# Design review: an antibody Fv against NrdH-redoxin

Target, NrdH-redoxin from a Flavobacteriales bacterium: MERIIMYGTTWCGDCVRAKAVFDHYKIDYDFVNIEEDEMAAKKVMEINNGKRVVPTLIIGKVPYTNPSYSELQELIQPYISKED

Starting Fv, heavy chain (HC) and light chain (LC): VH: QVQLTESGPGLVAPSQSLSITCTVSGFSLTEYVVHWVRQPPGKGLEWLVVIFPGGSAYYNSALKSRLSISKDNSKSQVFLKMNSLQTDDTAMYYCARLAYDGYWGQGTTLTVSS VL: DIELTQSPATLSVTPGDSVSLSCRASQSIDADLHWYQQKSHESPRLLIKYADLLESGIPSRFSGSGSGTDFTLSINSVETEDFGMYFCQQIDDYPYTFGGGTKLEIK

Here is the predicted structure of the unmutated complex.
């Protein structure tokens, strides 16, 4: 499966939550800090109708803007190892 | 290995100022927020302030007039200052990462006594 | 400020009992709640993050549930090392606030 990409910041509470969830389930993802990457910040704004909304996740090539905890749990189910 | 270590004066007279330092290792202050929390003897935990990677801060409104926070990223140190100390400021003071993983320092005791 | 109300204030139990500790928030905080254990003269120890995620190294007899305003920490078959204080903390909005605690003590 393609790796999850998270656009975010290190201090955003919803970004911290998403990171904590991914790490709990040992899900591989790429974190892109938009404060350090101007092109990524522009991509986030393009996805979100001109707004810098974080976290913005790319899961299975589909963008998801700041999903709720329950939505995040649903989205990641295919990535959770059954061997755990 | 993530570690946070607090250091401070221990005993301070009323009306004086507190300065305590949090020294961190295993992570960068440019990537993570650091919080200060205190706990009076035998009582619950009170959140004080957060400092963000960029150096801005958000303070507990009840204490905002007496608190200031700063940091030195190159020394991996966060500095907390509290002015106009009173005896009810006696507490254990912790620095911590709270939202991701709850890493706490061991704390430093402040006693405010005449 | 978001208030967290913990109940009961004290639970007296015998090792082997199963218990539930309650934390209620004054407004919805989604799943943004942590549970800590604190023993005398120690720093708080994270048990459960985001209401139901067991922290690495914490025994599986600990579990958490809830979302919104009502949250529960459960301990299945209490062991002697589990006696101490338990705090909930919300990390939904600043200031991050803590509950007043539940003391788990031996009967």
């Amino acid at each position: 499966m393609e790796r999850i990409i998270m656009y975010g910041t290190t201090w955003c509470g919803d970004c911290v939550r998403a990171k904590a969830v991914f790490d709990h389930y040992k899900i591989d993802y790429d974190f892109v800090n938009i404060e350090e990457d101007e092109m990524a910040a522009k991509k986030v704004m393009e996805i979100n109708n001109g707004k810098r909304v974080v976290p913005t996740l790319i899961i299975g090539k589909v963008p998801y803007t700041n999903p709720s905890y329950s939505e995040l749990q649903e989205l990641i189910q295919p990535y959770i190892s059954k061997e755990d | 290995q993530v570690q946070l270590t607090e250091s401070g004066p221990g005993l301070v007279a009323p009306s004086q100022s507190l300065s305590i330092t949090c020294t961190v290792s295993g992570f960068s202050l440019t990537e993570y927020v650091v919080h200060w929390v205190r706990q009076p003897p035998g009582k619950g935990l009170e959140w004080l302030v957060v400092i963000f990677p960029g150096g801005s801060a958000y303070y507990n409104s009840a204490l905002k007039s007496r608190l200031s926070i700063s940091k030195d990223n190159s020394k991996s140190q966060v500095f907390l200052k509290m002015n106009s100390l009173q005896t009810d400021d006696t507490a254990m003071y912790y620095c911590a990462r709270l939202a991701y993983d709850g890493y706490w320092g061991q704390g430093t005791t402040l006693t405010v006594s005449s | 400020d978001i208030e967290l109300t913990q109940s009961p204030a004290t639970l007296s139990v015998t090792p082997g009992d199963s218990v539930s500790l309650s934390c209620r928030a004054s407004q919805s905080i989604d799943a943004d709640l942590h549970w800590y254990q604190q023993k005398s003269h120690e720093s708080p120890r994270l048990l459960i993050k985001y209401a139901d995620l067991l922290e690495s190294g914490i025994p599986s007899r600990f579990s958490g549930s809830g979302s919104g305003t009502d949250f529960t920490l459960s301990i299945n078959s209490v062991e002697t090392e589990d006696f101490g204080m338990y705090f909930c903390q919300q990390i939904d909005d600043y200031p991050y606030t803590f509950g007043g605690g539940t003391k788990l003590e031996i009967k």

The site combined a target loop carrying T10 and W11 with a helical surface that included V16 to Y25 and Y69. At the start, CDR-H1 and CDR-H2 met the loop, CDR-H3 lay against the helix, and the LC covered target R17, Y69 and the patch around V21.

Binder residues are marked HC or LC and numbered sequentially along each chain, not by an antibody scheme. All structures and binding effects here came from computation, not from measurement.

## 1. HC T30S and LC D52L

Pairing HC T30S with LC D52L made predicted affinity much lower than that of the starting design, the first incumbent. HC T30 in CDR-H1 had no stable contact, whereas LC D52 in CDR-L2 hydrogen-bonded to target Y69. Leucine cannot make that bond, a plausible cause, but the mutant could not be placed reliably and the edits were not separated.

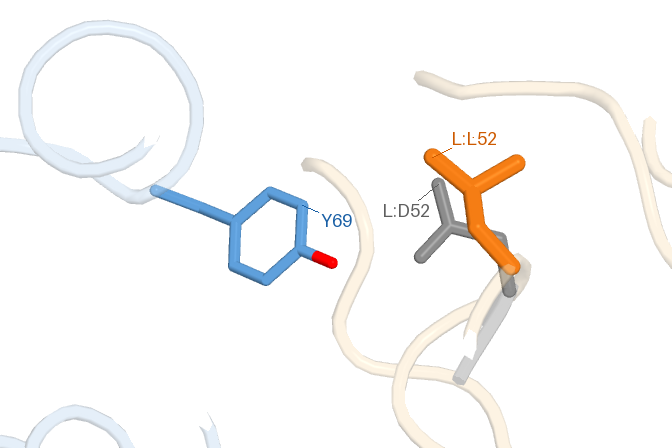
LC D52L beside target Y69, with the old side chain gray, the new one orange and the target residue blue. In every panel, a dashed line is a polar contact in that particular model; the text follows the consensus of the predictions, so the two can differ.

## 2. HC Y100R

HC Y100R was expected to hurt binding badly. The CDR-H3 tyrosine had rested against target V16, K19, A20 and D23 and hydrogen-bonded to D23. Arginine gave no dependable binding geometry. It probably replaced the ring's packing poorly while bringing positive charge near target K19.

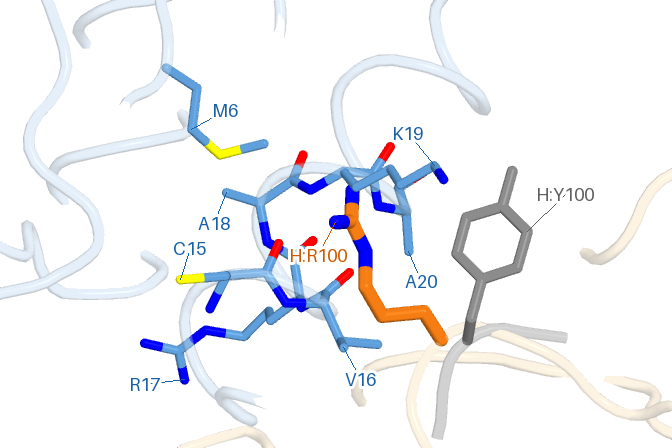
HC Y100R laid onto the incumbent's pose, near target V16, R17, K19 and A20.

## 3. LC L53S

Predicted affinity was far lower with LC L53S. This CDR-L2 leucine had covered target V21, H24 and Y25, and without it the Fv's placement became uncertain. A small, polar serine presumably left that largely nonpolar patch unfilled.

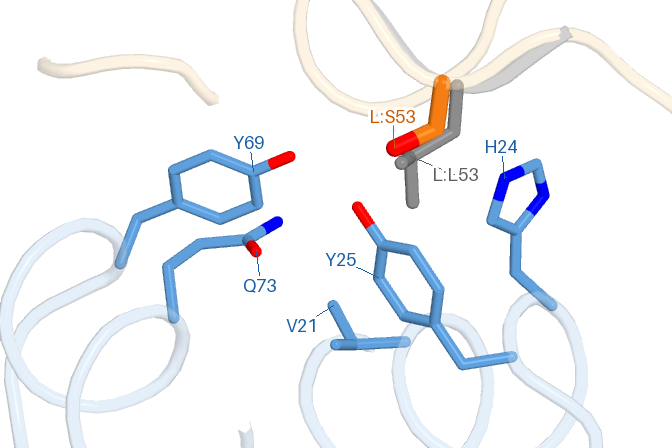
LC L53S overlaid on the incumbent's pose, with target V21, H24 and Y25.

## 4. LC Y50N and LC L54F

The CDR-L2 edits LC Y50N and LC L54F gave much lower predicted affinity. LC Y50 had packed against target R17, A20 and Y69, while LC L54 only grazed target H24. No trustworthy complex emerged. Losing the broad aromatic surface seemed the likelier cause, although the added phenylalanine may have contributed.

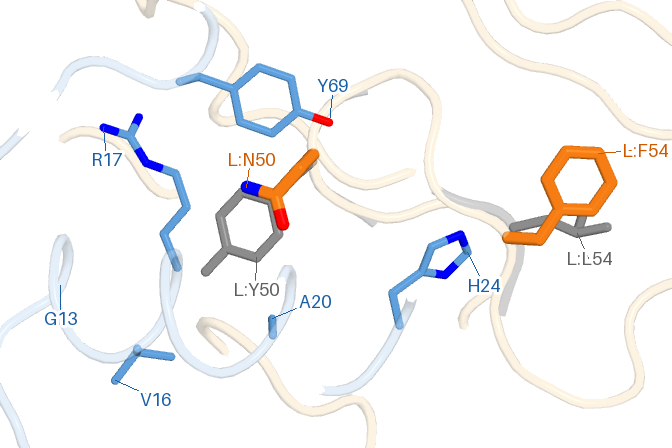
LC Y50N and LC L54F laid onto the incumbent's pose, near target R17, A20, H24 and Y69.

## 5. HC Y32V and LC D30F

Together, HC Y32V and LC D30F were expected to hurt severely. HC Y32 in CDR-H1 had hydrogen-bonded to target K19, and LC D30 in CDR-L1 had formed a salt bridge with target R17. Neither hydrophobic replacement could supply such an interaction, so either loss might explain why the mutant lacked a well-defined position.

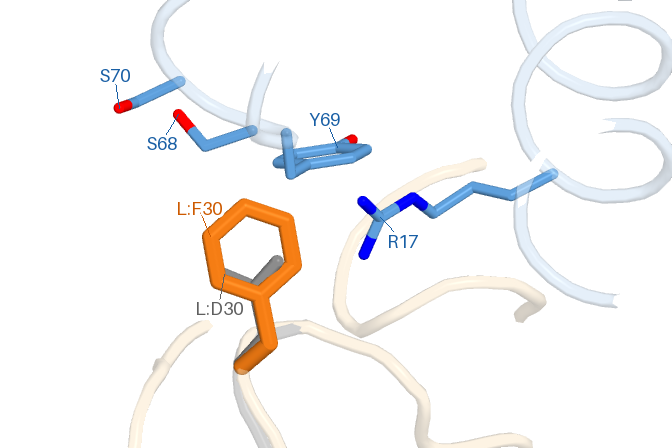
LC D30F superimposed on the incumbent's pose, beside target R17, S68 and Y69.

## 6. HC F52E

With HC F52E, predicted affinity was much higher, and this mutant became the incumbent. The CDR-H2 glutamate packed against target W11, as the phenylalanine had. Elsewhere, LC D32 no longer sat near the like-charged target D14, and HC Y100 stopped packing against target D23. A small shift that eased repulsion may have helped, but the contacts did not clearly explain so large a gain.

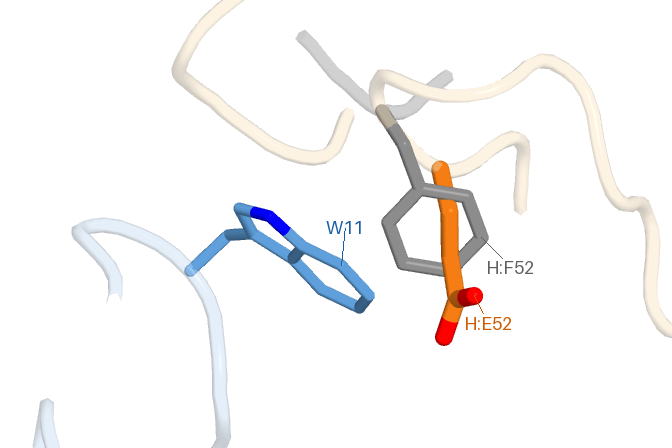
HC F52E beside target W11.

## 7. HC E31Q and LC D52W

Adding HC E31Q and LC D52W to the new incumbent left predicted affinity far lower. In CDR-H1, HC Q31 kept the backbone hydrogen bond to target T10 and replaced a like-charge encounter with target E36 by a hydrogen bond. LC W52 still packed against target Y69 but lost the aspartate's hydrogen bond to it. Since the HC change looked favorable, suspicion fell on the bulky, uncharged tryptophan.

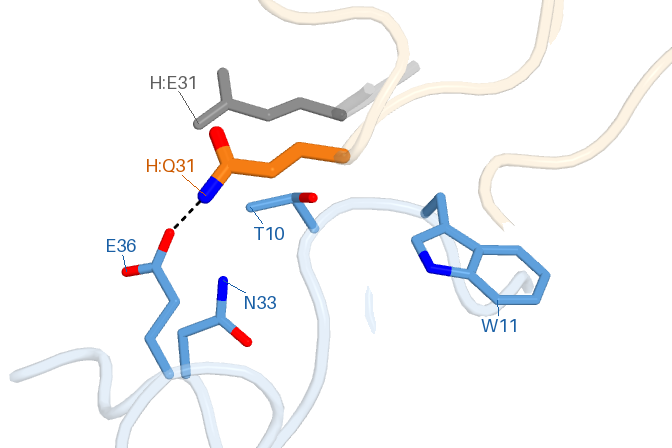
HC E31Q with target T10, W11 and E36.

## 8. LC D92Y

LC D92Y, in CDR-L3, was expected to hurt greatly. Neither side chain made a persistent target contact, though LC D52 lost its packing against target Y69. The effect may have been indirect, and the contacts left its size unexplained.

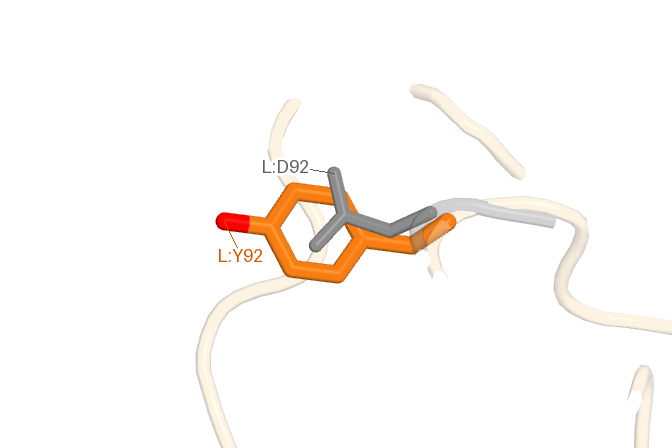
LC D92Y, with no target residue close enough to be drawn.

## 9. LC D52V and LC L53T

The mutant carrying LC D52V and LC L53T had lower predicted affinity. LC position 52 gave up its bond and packing with target Y69 and leaned on target H24 instead. LC position 53 traded packing against target A20, V21 and H24 for a hydrogen bond to H24. The salt bridge from LC D30 to target R17 also disappeared. The new contacts apparently did not repay these losses.

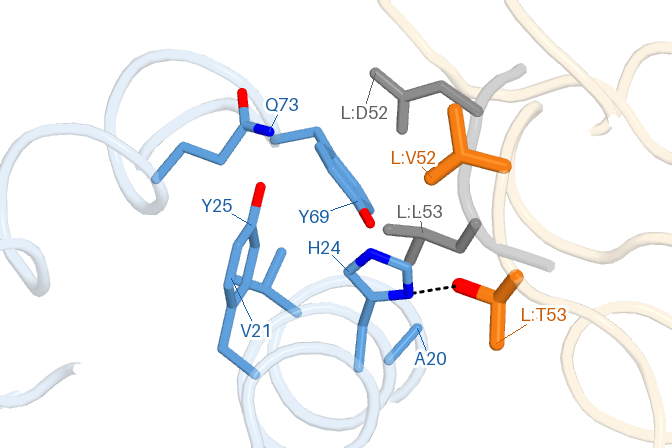
LC D52V and LC L53T among target A20, V21, H24 and Y69.

## 10. LC D30R and LC D52N

LC D30R with LC D52N sent predicted affinity much lower. LC D30 had paired with target R17 and hydrogen-bonded to the backbone of target Y69. Arginine instead formed a salt bridge with target D14 while sitting near the positive R17. LC N52 kept the hydrogen bond to target Y69 but not the packing, and LC Y50 gained a backbone hydrogen bond with that residue. Charge reversal beside target R17 was a likely cost, though it was not tested alone.

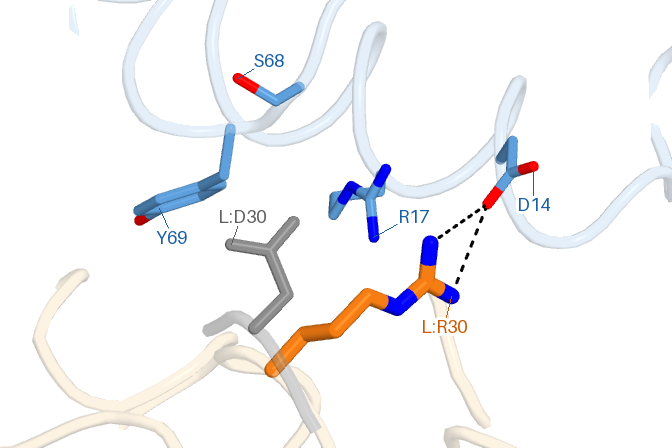
LC D30R with target D14, R17, S68 and Y69.

## 11. HC P53G and LC Y50W

Combining HC P53G and LC Y50W was expected to hurt considerably. HC P53 had packed against target W11, and LC Y50 against target R17, A20 and Y69. The mutant's binding mode was unresolved. Glycine may have loosened CDR-H2, or tryptophan may have been too large for the tyrosine's place.

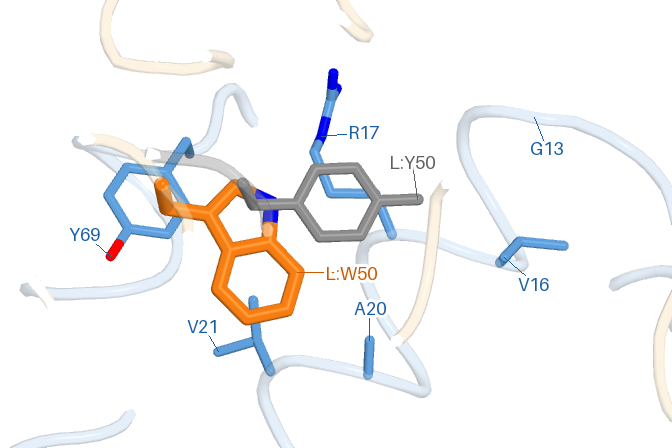
LC Y50W near target R17, A20 and Y69.

## 12. HC E31L and HC V33N

The CDR-H1 edits HC E31L and HC V33N were expected to help, and both joined HC F52E in the incumbent. HC L31 preserved the backbone hydrogen bond to target T10 while removing a negative charge near target E36. HC N33 exchanged valine's packing against target W11 for a hydrogen bond to its backbone. Reduced repulsion, the new bond or both could have produced the gain.

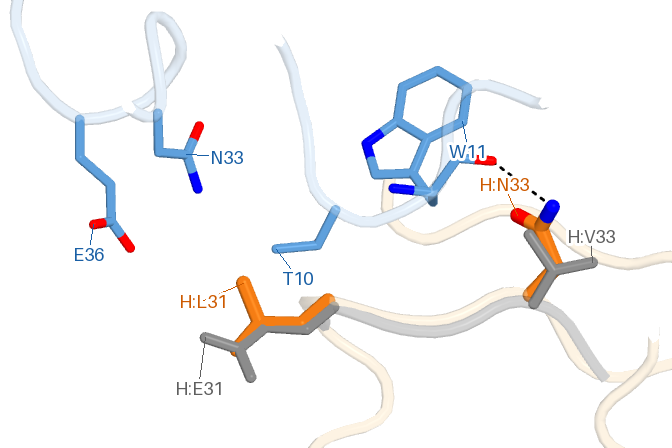
HC E31L and HC V33N beside target T10, W11 and E36.

## 13. LC Y50R

On its own, LC Y50R yielded far lower predicted affinity. Without the ring that had lain against target R17, A20 and Y69, the Fv found no convincing orientation. Arginine probably fitted that surface poorly and was repelled by target R17.

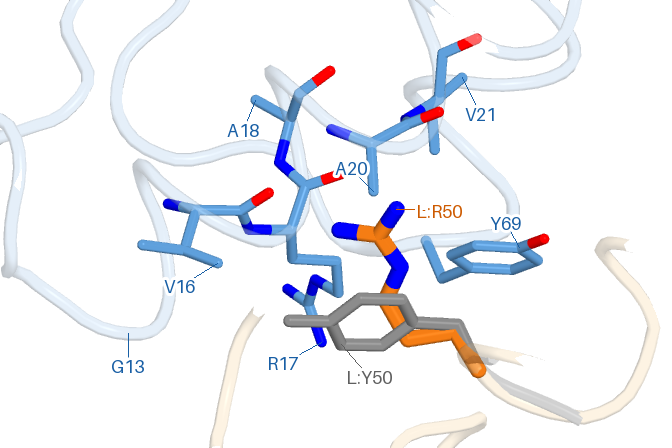
LC Y50R laid onto the incumbent's pose, near target R17, A20 and Y69.

## 14. HC E52F and LC L53M

Predicted affinity was much lower when the reversion HC E52F accompanied LC L53M. HC E52 had contacted target W11, and LC L53 had covered target A20, V21 and H24. The new contacts could not be assigned with confidence. The result agreed with the preference for glutamate in mutant 6, but the flexible methionine may also have carried a cost.

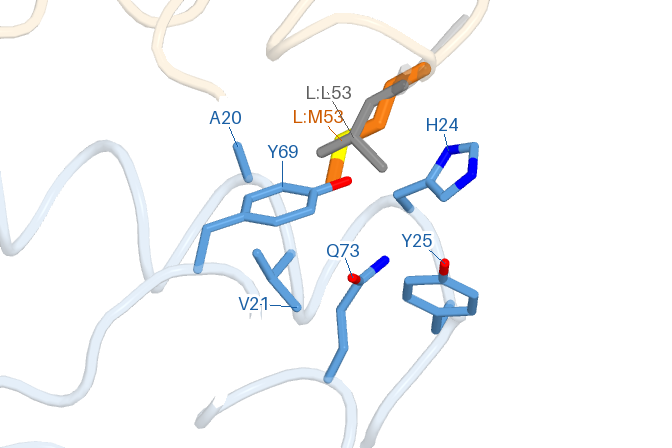
LC L53M with target A20, V21, H24 and Y25.

## 15. HC Y32I and HC G54H

HC Y32I with HC G54H gave higher predicted affinity, and both were carried forward. By this stage HC Y32 only brushed target T10 and W11, and isoleucine merely skimmed T10. In CDR-H2, HC G54 had no lasting contact, whereas histidine packed against target W11 and E35 and hydrogen-bonded to E35.

HC L31 also gained packing against target T10, and LC L53 picked up target Y25 while losing A20. The histidine offered the most direct explanation, but its share was not isolated.

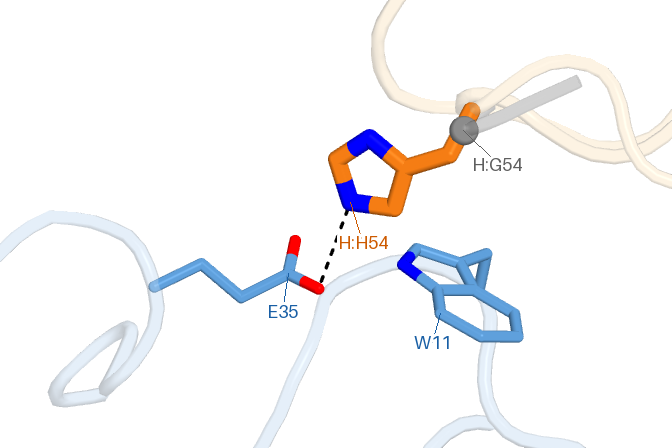
HC G54H beside target W11 and E35.

## 16. HC P53L and LC L53I

HC P53L plus LC L53I was expected to hurt markedly. The proline had rested on target W11, and the LC leucine on target V21, H24 and Y25. Both replacements were hydrophobic, yet no reliable complex formed in the model, suggesting that side-chain shape or loop geometry mattered at one or both positions.

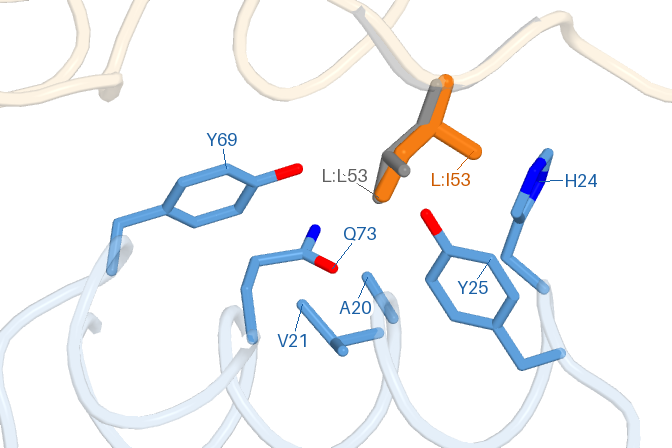
LC L53I overlaid on the incumbent's pose, near target V21, H24 and Y25.

## The resulting design

The best design was mutant 15, carrying HC E31L, Y32I, V33N, F52E and G54H with an unchanged LC. Its interface was modelled confidently, and its predicted affinity was much higher than at the start.

Final sequence: VH: QVQLTESGPGLVAPSQSLSITCTVSGFSLTLINVHWVRQPPGKGLEWLVVIEPHGSAYYNSALKSRLSISKDNSKSQVFLKMNSLQTDDTAMYYCARLAYDGYWGQGTTLTVSS VL: DIELTQSPATLSVTPGDSVSLSCRASQSIDADLHWYQQKSHESPRLLIKYADLLESGIPSRFSGSGSGTDFTLSINSVETEDFGMYFCQQIDDYPYTFGGGTKLEIK

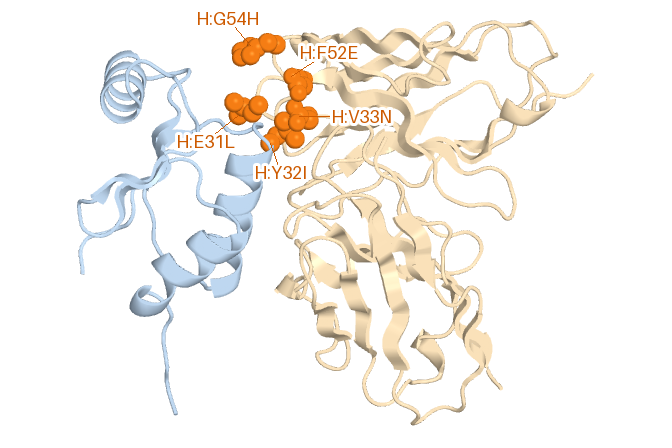
The whole final complex, with the target pale blue, the binder pale orange and the side chains that differ from the start as orange spheres.

## What this target wants from a binder

On the helical surface, the predictions favored well-fitted aromatic and aliphatic side chains. HC Y100 lay over target V16, K19 and A20 and bonded to D23, LC Y50 met target R17, A20 and Y69, and LC L53 covered target V21, H24 and Y25. A single edit at each of these binder positions sharply lowered predicted affinity.

Around target R17 and Y69, the predictions favored short acidic residues: LC D30 and D32 for salt bridges to the arginine, and LC D52 for bonding and packing with the tyrosine, which LC A31 also touched. This evidence was less direct, because LC D30 and D52 changed only alongside other edits, and LC A31 and D32 were never varied.

Every predicted gain came from editing the CDRs facing the target's loops. Glutamate was preferred to phenylalanine at HC 52, next to a retained HC P53 on target W11. Paired edits supported an uncharged HC 31 near target E36, a hydrogen-bonding HC 33 at the backbone of target W11, and a histidine at HC 54 reaching target E35.

The predictions argued against placing positive charge beside target R17 or K19, replacing HC Y100 or LC Y50, and putting a small polar residue at LC 53. They also advised care outside the contact surface, where LC D92Y was costly despite making no steady contact with the target.